Mutating a minibinder against a DUF4325 domain-containing protein

The target was a DUF4325 domain-containing protein from Eubacteriales, possibly a single domain of it.

Target sequence: MMDNSIVLEFDKSIPNLAGYEYGVSIYEEQIKGKLDISKNFEIEFPDYIEMIASSFVQGLFSDIVNQIGLANTESRLTIKAATLDIAESIKRKL

Starting binder: MSKREKIRKKLVKLANLLALAMMDIDDEIAYIKRTMPEDDPKQRRLIKQLRKMHKKFEKKYVKAMKKLQ

Predicted starting complex, target first:
């Protein structure tokens, strides 16, 4: 099985992610060109991240949604995070 | 604690407060979209005001994050 997965990195002292443009910047720095979005893919938030704003999620995934559409993004994407509740909350904010 | 460590602690605190404020703004925008008609000019004005505030907070948040790097 091929691994089509990214583990995101942030400042460990900042557990709260927000901002559309910050989300876009993280995508450009850590995701863009590193995942095959024509297949199922995984994005992991490290365990020190506690809260993620909807604007950040919108920015982070904006380019992927523009390329493959929201429905394909939802079906192909797996989110991993500190808890299943956090992962589900991120996916709902797409 | 050194002067640099004190400044870093304040930047971390500021960044976290700004993130929480932006989350509150995101929630308020979502609430307005759920409860007011999409073609209501009051809805558009309220969302525009909240987005302006969000953008100002985001600039400060990103600036703080860059200073922490």
């Amino acid at each position: 099985m091929m691994d089509n997965s990214i583990v995101l990195e942030f400042d460990k002292s900042i557990p709260n992610l927000a901002g559309y443009e910050y989300g876009v910047s993280i995508y450009e720095e850590q995701i863009k060109g590193k995942l095959d979005i024509s297949k199922n893919f995984e994005i992991e938030f490290p365990d020190y991240i506690e809260m993620i704003a909807s604007s950040f999620v919108q920015g982070l995934f904006s380019d992927i949604v523009n390329q493959i559409g929201l429905a394909n993004t939802e079906s192909r994407l797996t989110i991993k995070a500190a808890t299943l509740d956090i992962a589900e909350s991120i996916k709902r904010k797409l | 604690m050194s002067k640099r460590e004190k400044i870093r602690k304040k930047l971390v605190k500021l960044a976290n407060l700004l993130a929480l404020a932006m989350m509150d703004i995101d929630d308020e925008i979502a609430y307005i979209k759920r409860t007011m008609p999409e073609d209501d000019p009051k809805q558009r004005r309220l969302i525009k005001q909240l987005r302006k505030m969000h953008k100002k907070f985001e600039k400060k948040y990103v600036k703080a994050m860059k200073k922490l790097q």

All structures and outcomes here were computed, so "better" and "worse" describe predicted interface quality, untested by experiment.

1. The binder mutation P41→K, in helix 2, left predicted binding about the same. Neither proline nor lysine made lasting contact with the target, which probably explains why such different side chains were interchangeable. The starting design remained the incumbent, meaning the best design so far, from which each variant was made and against which it was judged.

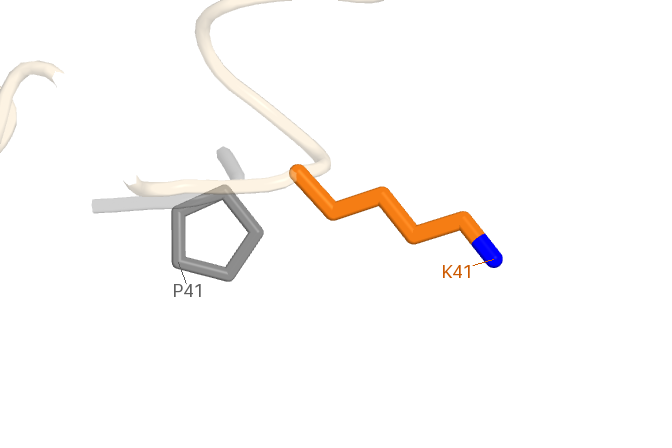
P41→K is shown with the old side chain gray and the new one orange; target residues, blue in close-ups, are too distant to appear here. Only one of the repeated predictions is pictured each time, with dashes for its possible hydrogen bonds; the description keeps to bonds found in a majority of the models.

2. With E58→I, in helix 2, the binder was predicted to bind far worse. The glutamate had rested against target G19 and E21 and hydrogen-bonded to the backbone of Y20, E21 and Y22. The variant could not be placed reliably on the target. Isoleucine has no side-chain hydrogen-bond acceptor, so the likely cause was the loss of a polar anchor.

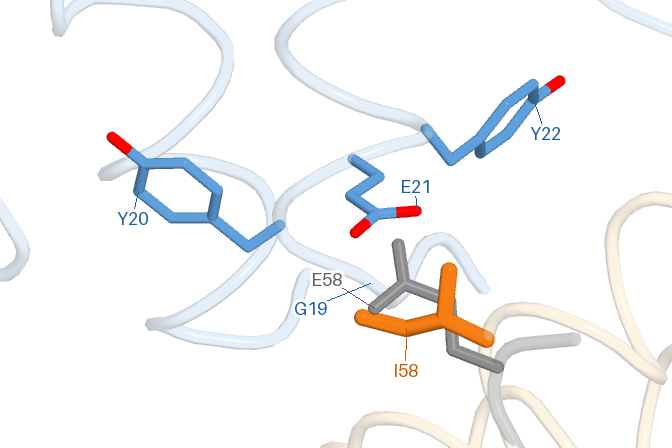
E58→I, overlaid on the incumbent's pose, with target G19, Y20, E21 and Y22.

3. E58→M came out far behind in the prediction. Methionine is unbranched and closer to glutamate in shape, yet it too gave no dependable binding arrangement. This suggested that the target backbone needed the carboxylate, and that those hydrogen bonds outweighed any repulsion from nearby target E21.

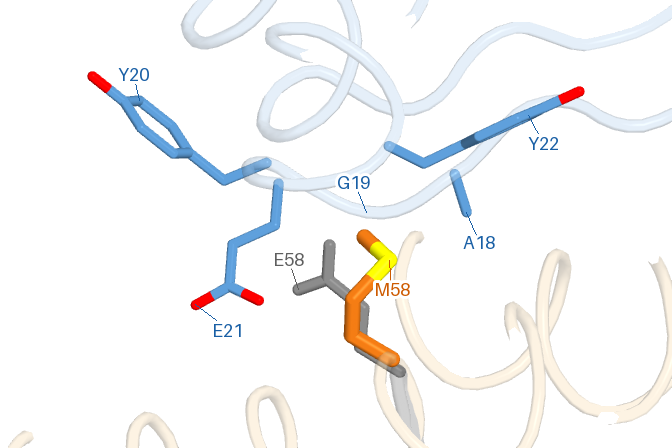
E58→M, overlaid on the incumbent's pose, with target A18 through Y22.

4. N16→G, in helix 1 of the binder, was predicted to bind worse. The binder's asparagine had hydrogen-bonded to the target's own N16, whereas glycine kept no persistent contact. Losing that bond plausibly explains the drop, although glycine may also have made the helix less stable.

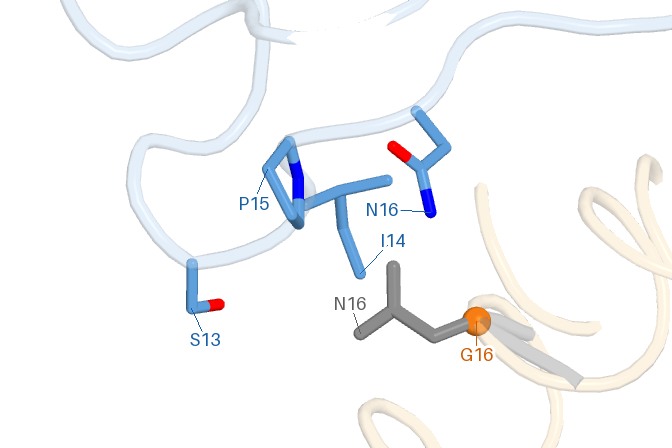
Binder N16→G beside target S13, I14, P15 and N16.

5. The prediction put D26→Q, in helix 1, far behind the incumbent. Aspartate had hydrogen-bonded to both the backbone and side chain of target S55, while the variant had no clear placement. Glutamine can form hydrogen bonds too, but it is longer and neutral, so reach or charge apparently mattered.

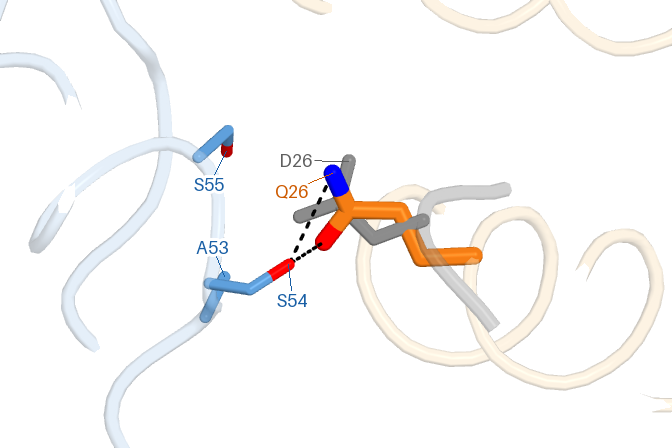
D26→Q beside target A53, S54 and S55.

6. V12→L, in helix 1, was predicted to bind far worse. Leucine lay against target loop residues S13 and I14 just as valine had, but binder L68 lost its contact with target I14. The larger side chain may have shifted how this end of the binder sat, though the contacts hardly account for so large a drop.

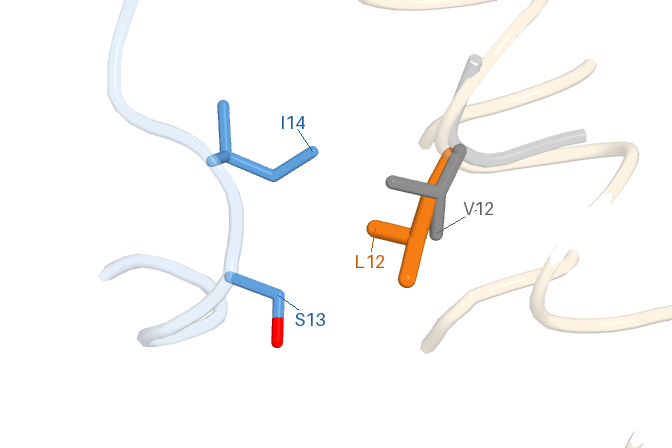
V12→L next to target S13 and I14.

7. The helix 1 variant A15→F came out far behind in the prediction. Alanine had only grazed target I14, and with phenylalanine no trustworthy complex emerged. A weak contact does not guarantee spare room, and the ring was probably too bulky for the space beside the target loop.

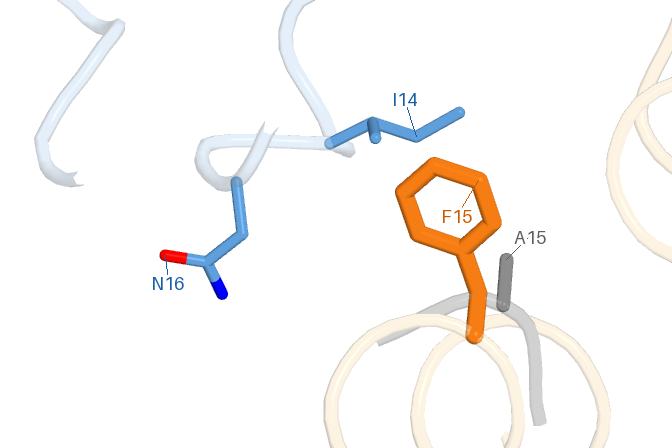
A15→F near target I14 and N16.

8. M23→G, in helix 1, was predicted to bind better and became the incumbent. Methionine had touched target N16, M51, I52 and A53, while glycine only brushed M51 and A53. Binder L20 gained contact with target N16, and binder D26 traded its hydrogen bonds to target S55 for packing and a backbone hydrogen bond at S54. Binder E58 lost its bond to the backbone of target E21. Removing the bulk may have let the helix settle into a more favorable position, even at the cost of some contacts.

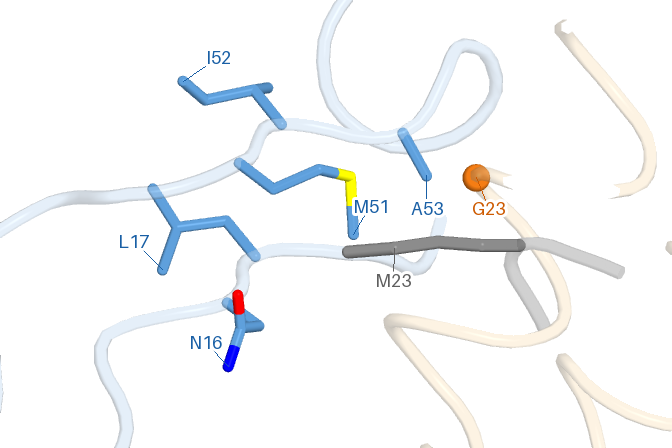
M23→G with target N16, L17, M51, I52 and A53.

9. On the new incumbent, Y61→H in helix 2 came out level in the prediction. Tyrosine had hydrogen-bonded to the backbone of target N16 and leaned against A18 and Y22. Histidine retained only the A18 contact, suggesting that a smaller ring was adequate and the hydrogen bond dispensable. The binder kept Y61.

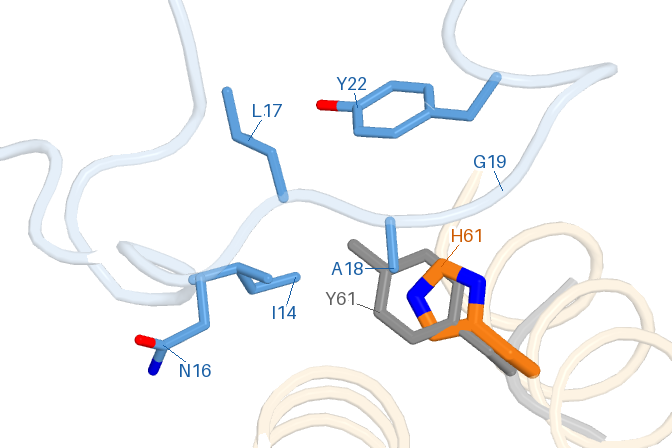
Y61→H among target residues including N16, A18 and Y22.

10. Predicted binding was essentially unchanged by H54→Y, in helix 2. Histidine had touched and hydrogen-bonded to target S55, and tyrosine extended the bonding to the backbones and side chains of both S54 and S55. Binder E58 also gained a hydrogen bond to target S55, while binder Y61 reached target G19 but lost its bond to the N16 backbone. The gains and the loss may have offset each other, and the mutation was not kept.

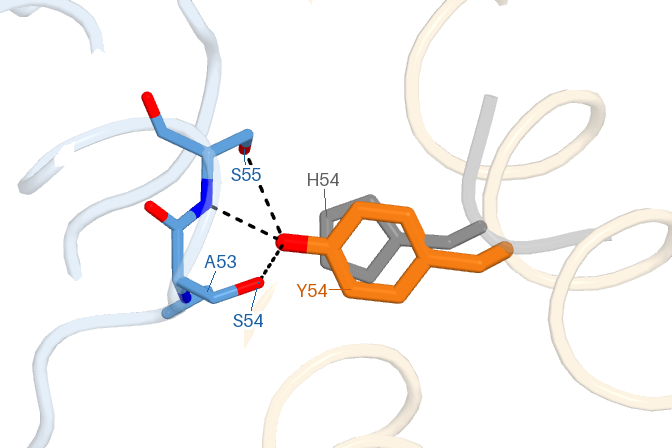
H54→Y beside target A53, S54 and S55.

11. The variant carrying L20→E, in helix 1, was predicted to bind worse. Leucine had nestled against target N16, whereas glutamate made only glancing contact with N16 and M51. A charged group is costly to shield from water without a partner, which may be why glutamate was a poor substitute here.

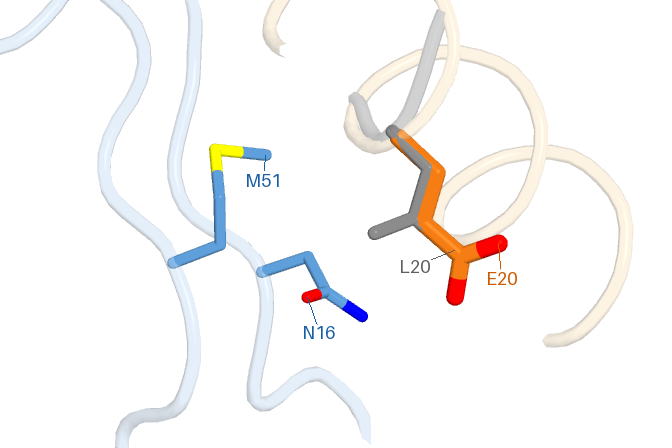
L20→E near target N16 and M51.

12. A19→L, in helix 1, fell far behind in the prediction. Alanine's methyl group had sat directly against target N16, and the leucine variant found no convincing position on the target. The helix probably approached the loop too closely here to accommodate a larger side chain.

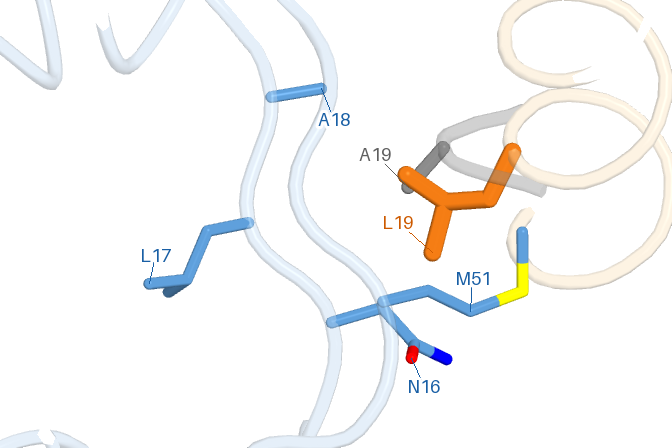
A19→L with target N16, L17, A18 and M51.

13. Binder N16→D was predicted to bind far worse. In the incumbent, this asparagine hydrogen-bonded to target N16 and the backbone of S13, and also touched I14. Aspartate kept only the bond to target N16, while binder Y61 exchanged its bond to that residue's backbone for contact with target G19. Aspartate has nearly the same shape but lacks the amide NH2, so it probably faced the S13 carbonyl with a negative charge and no hydrogen to donate.

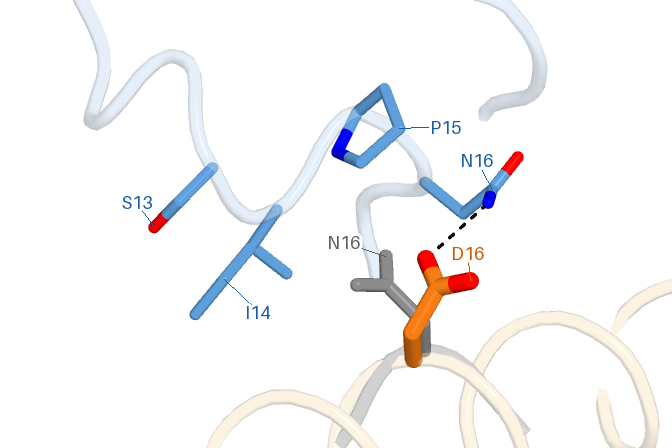
Binder N16→D beside target S13, I14, P15 and N16.

14. M65→R, in helix 2, roughly tied with the incumbent in the prediction. Methionine had lain against target I14 and Y22, whereas arginine left I14 and both touched and hydrogen-bonded to Y22. Binder A15 picked up contact with target I14, and binder Y61 lost contact with target Y22. This looked like an even trade, and M65 stayed.

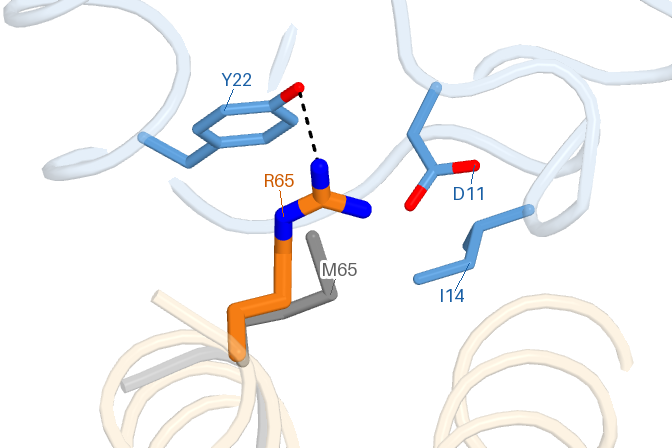
M65→R with target D11, I14 and Y22.

15. V62→I, in helix 2, came out ahead in the prediction and was carried forward alongside M23→G. Valine had scarcely reached target E21, but isoleucine fitted against G19 and Y22. The extra carbon presumably filled a small gap, adding nonpolar contact while preserving valine's branched shape.

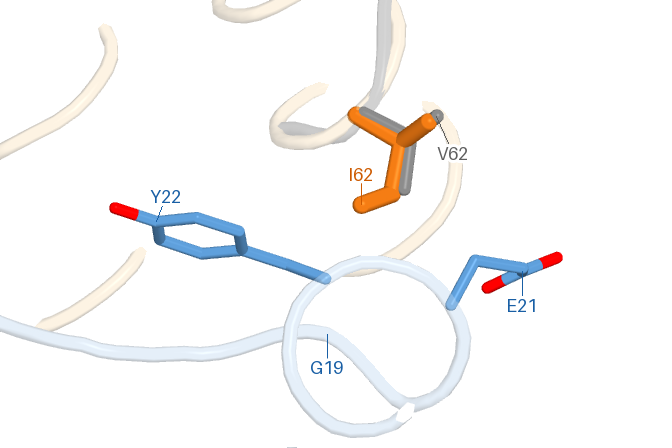
V62→I next to target G19, E21 and Y22.

16. Compared with this updated incumbent, binder N16→Y was predicted to bind far worse. Tyrosine touched target P15 and N16 and made a backbone hydrogen bond with the latter, but gave up the asparagine's interactions with S13 and I14. Binder V12 and L20 lost contact with target I14 and N16, respectively, while binder A15 gained I14 and binder D26 shifted from packing at target S54 toward hydrogen bonding at S55. Such widespread changes suggested that the ring had displaced helix 1.

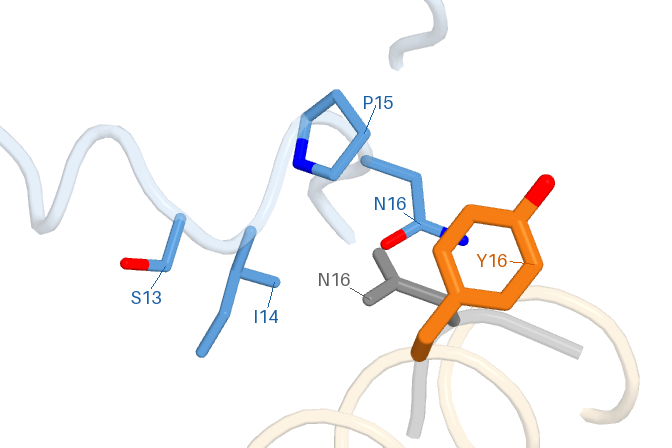
Binder N16→Y beside target S13, I14, P15 and N16.

17. With Y61→D, the design came out behind in the prediction. Aspartate only skimmed target A18, losing tyrosine's contact with Y22 and its bond to the N16 backbone, and binder I62 also parted from target Y22. Since histidine had been tolerated without that hydrogen bond, the likelier problems were the missing ring and the added charge.

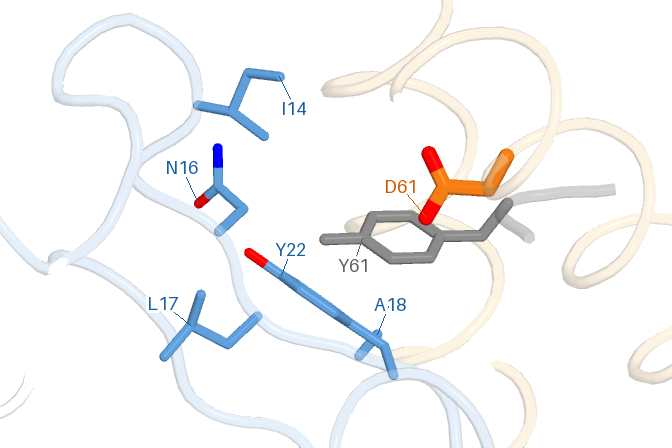
Y61→D among target residues including N16, A18 and Y22.

18. D26→L was predicted to bind worse. The incumbent's aspartate hydrogen-bonded to the backbone and side chain of target S54 and formed a salt bridge with K93, whereas leucine merely rested on S55. Binder E58 also lost its hold on target G19 and Y20, and binder Y61 its bond to the target N16 backbone. Together with the glutamine result, this pointed to a need for a short, negatively charged side chain.

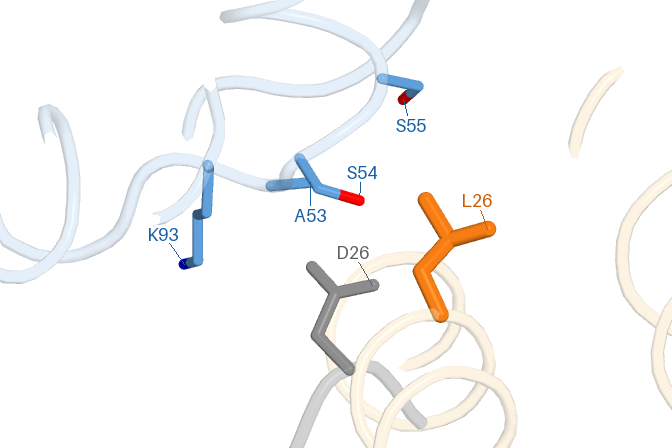
D26→L with target A53, S54, S55 and K93.

19. The charge reversal E58→R landed far behind in the prediction. Arginine formed a salt bridge with target E21 but gave up glutamate's contact with G19 and hydrogen bond to the Y20 backbone. Binder I62 moved from target Y22 to E21, binder D26 lost its salt bridge with target K93, and binder Y61 lost its bond to the target N16 backbone. As with isoleucine and methionine, the missing backbone acceptor was the likely cause, and pairing charges did not compensate.

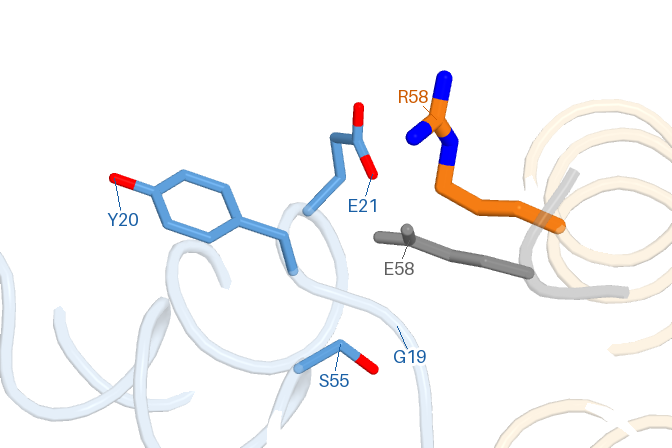
E58→R with target G19, Y20, E21 and S55.

The best design overall combined M23→G and V62→I. It was predicted to bind far better than the starting binder, and its interface was modelled with confidence.

Final binder: MSKREKIRKKLVKLANLLALAMGDIDDEIAYIKRTMPEDDPKQRRLIKQLRKMHKKFEKKYIKAMKKLQ

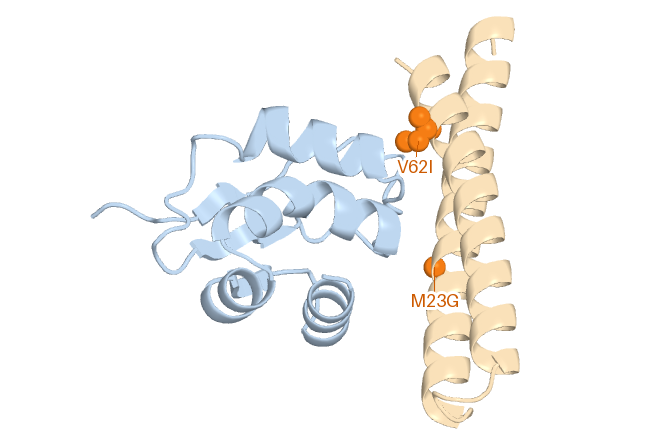
The final complex, with the target pale blue, the binder pale orange and the mutated positions, M23→G and V62→I, as orange spheres.

Against this target, the predictions favored a binder anchored by polar groups matched to the target backbone. Binder position 58 wanted glutamate at the backbone of target Y20, despite the neighboring E21. Position 26 wanted aspartate by target S54 and K93, and position 16 wanted asparagine, whose amide linked target S13 and N16. Every replacement tried at these positions came out behind.

Along binder helix 1, the predictions favored compact side chains where it met the target loops: valine at 12, alanine at 15 and 19, and glycine over methionine at 23. Position 20 did better with leucine than with glutamate. Binder R8 formed a salt bridge with target D11 and binder M22 touched target A18, but neither was varied.

On helix 2, they favored a ring at 61 and isoleucine at 62 to cover target A18, G19 and Y22. Binder positions 54 and 65 each tolerated the substitution tried. The changes to avoid, by these predictions, were extra bulk facing the target loop from S13 to N16, negative charge at binder positions 16, 20 or 61, and trading the backbone anchor at 58 for a salt bridge.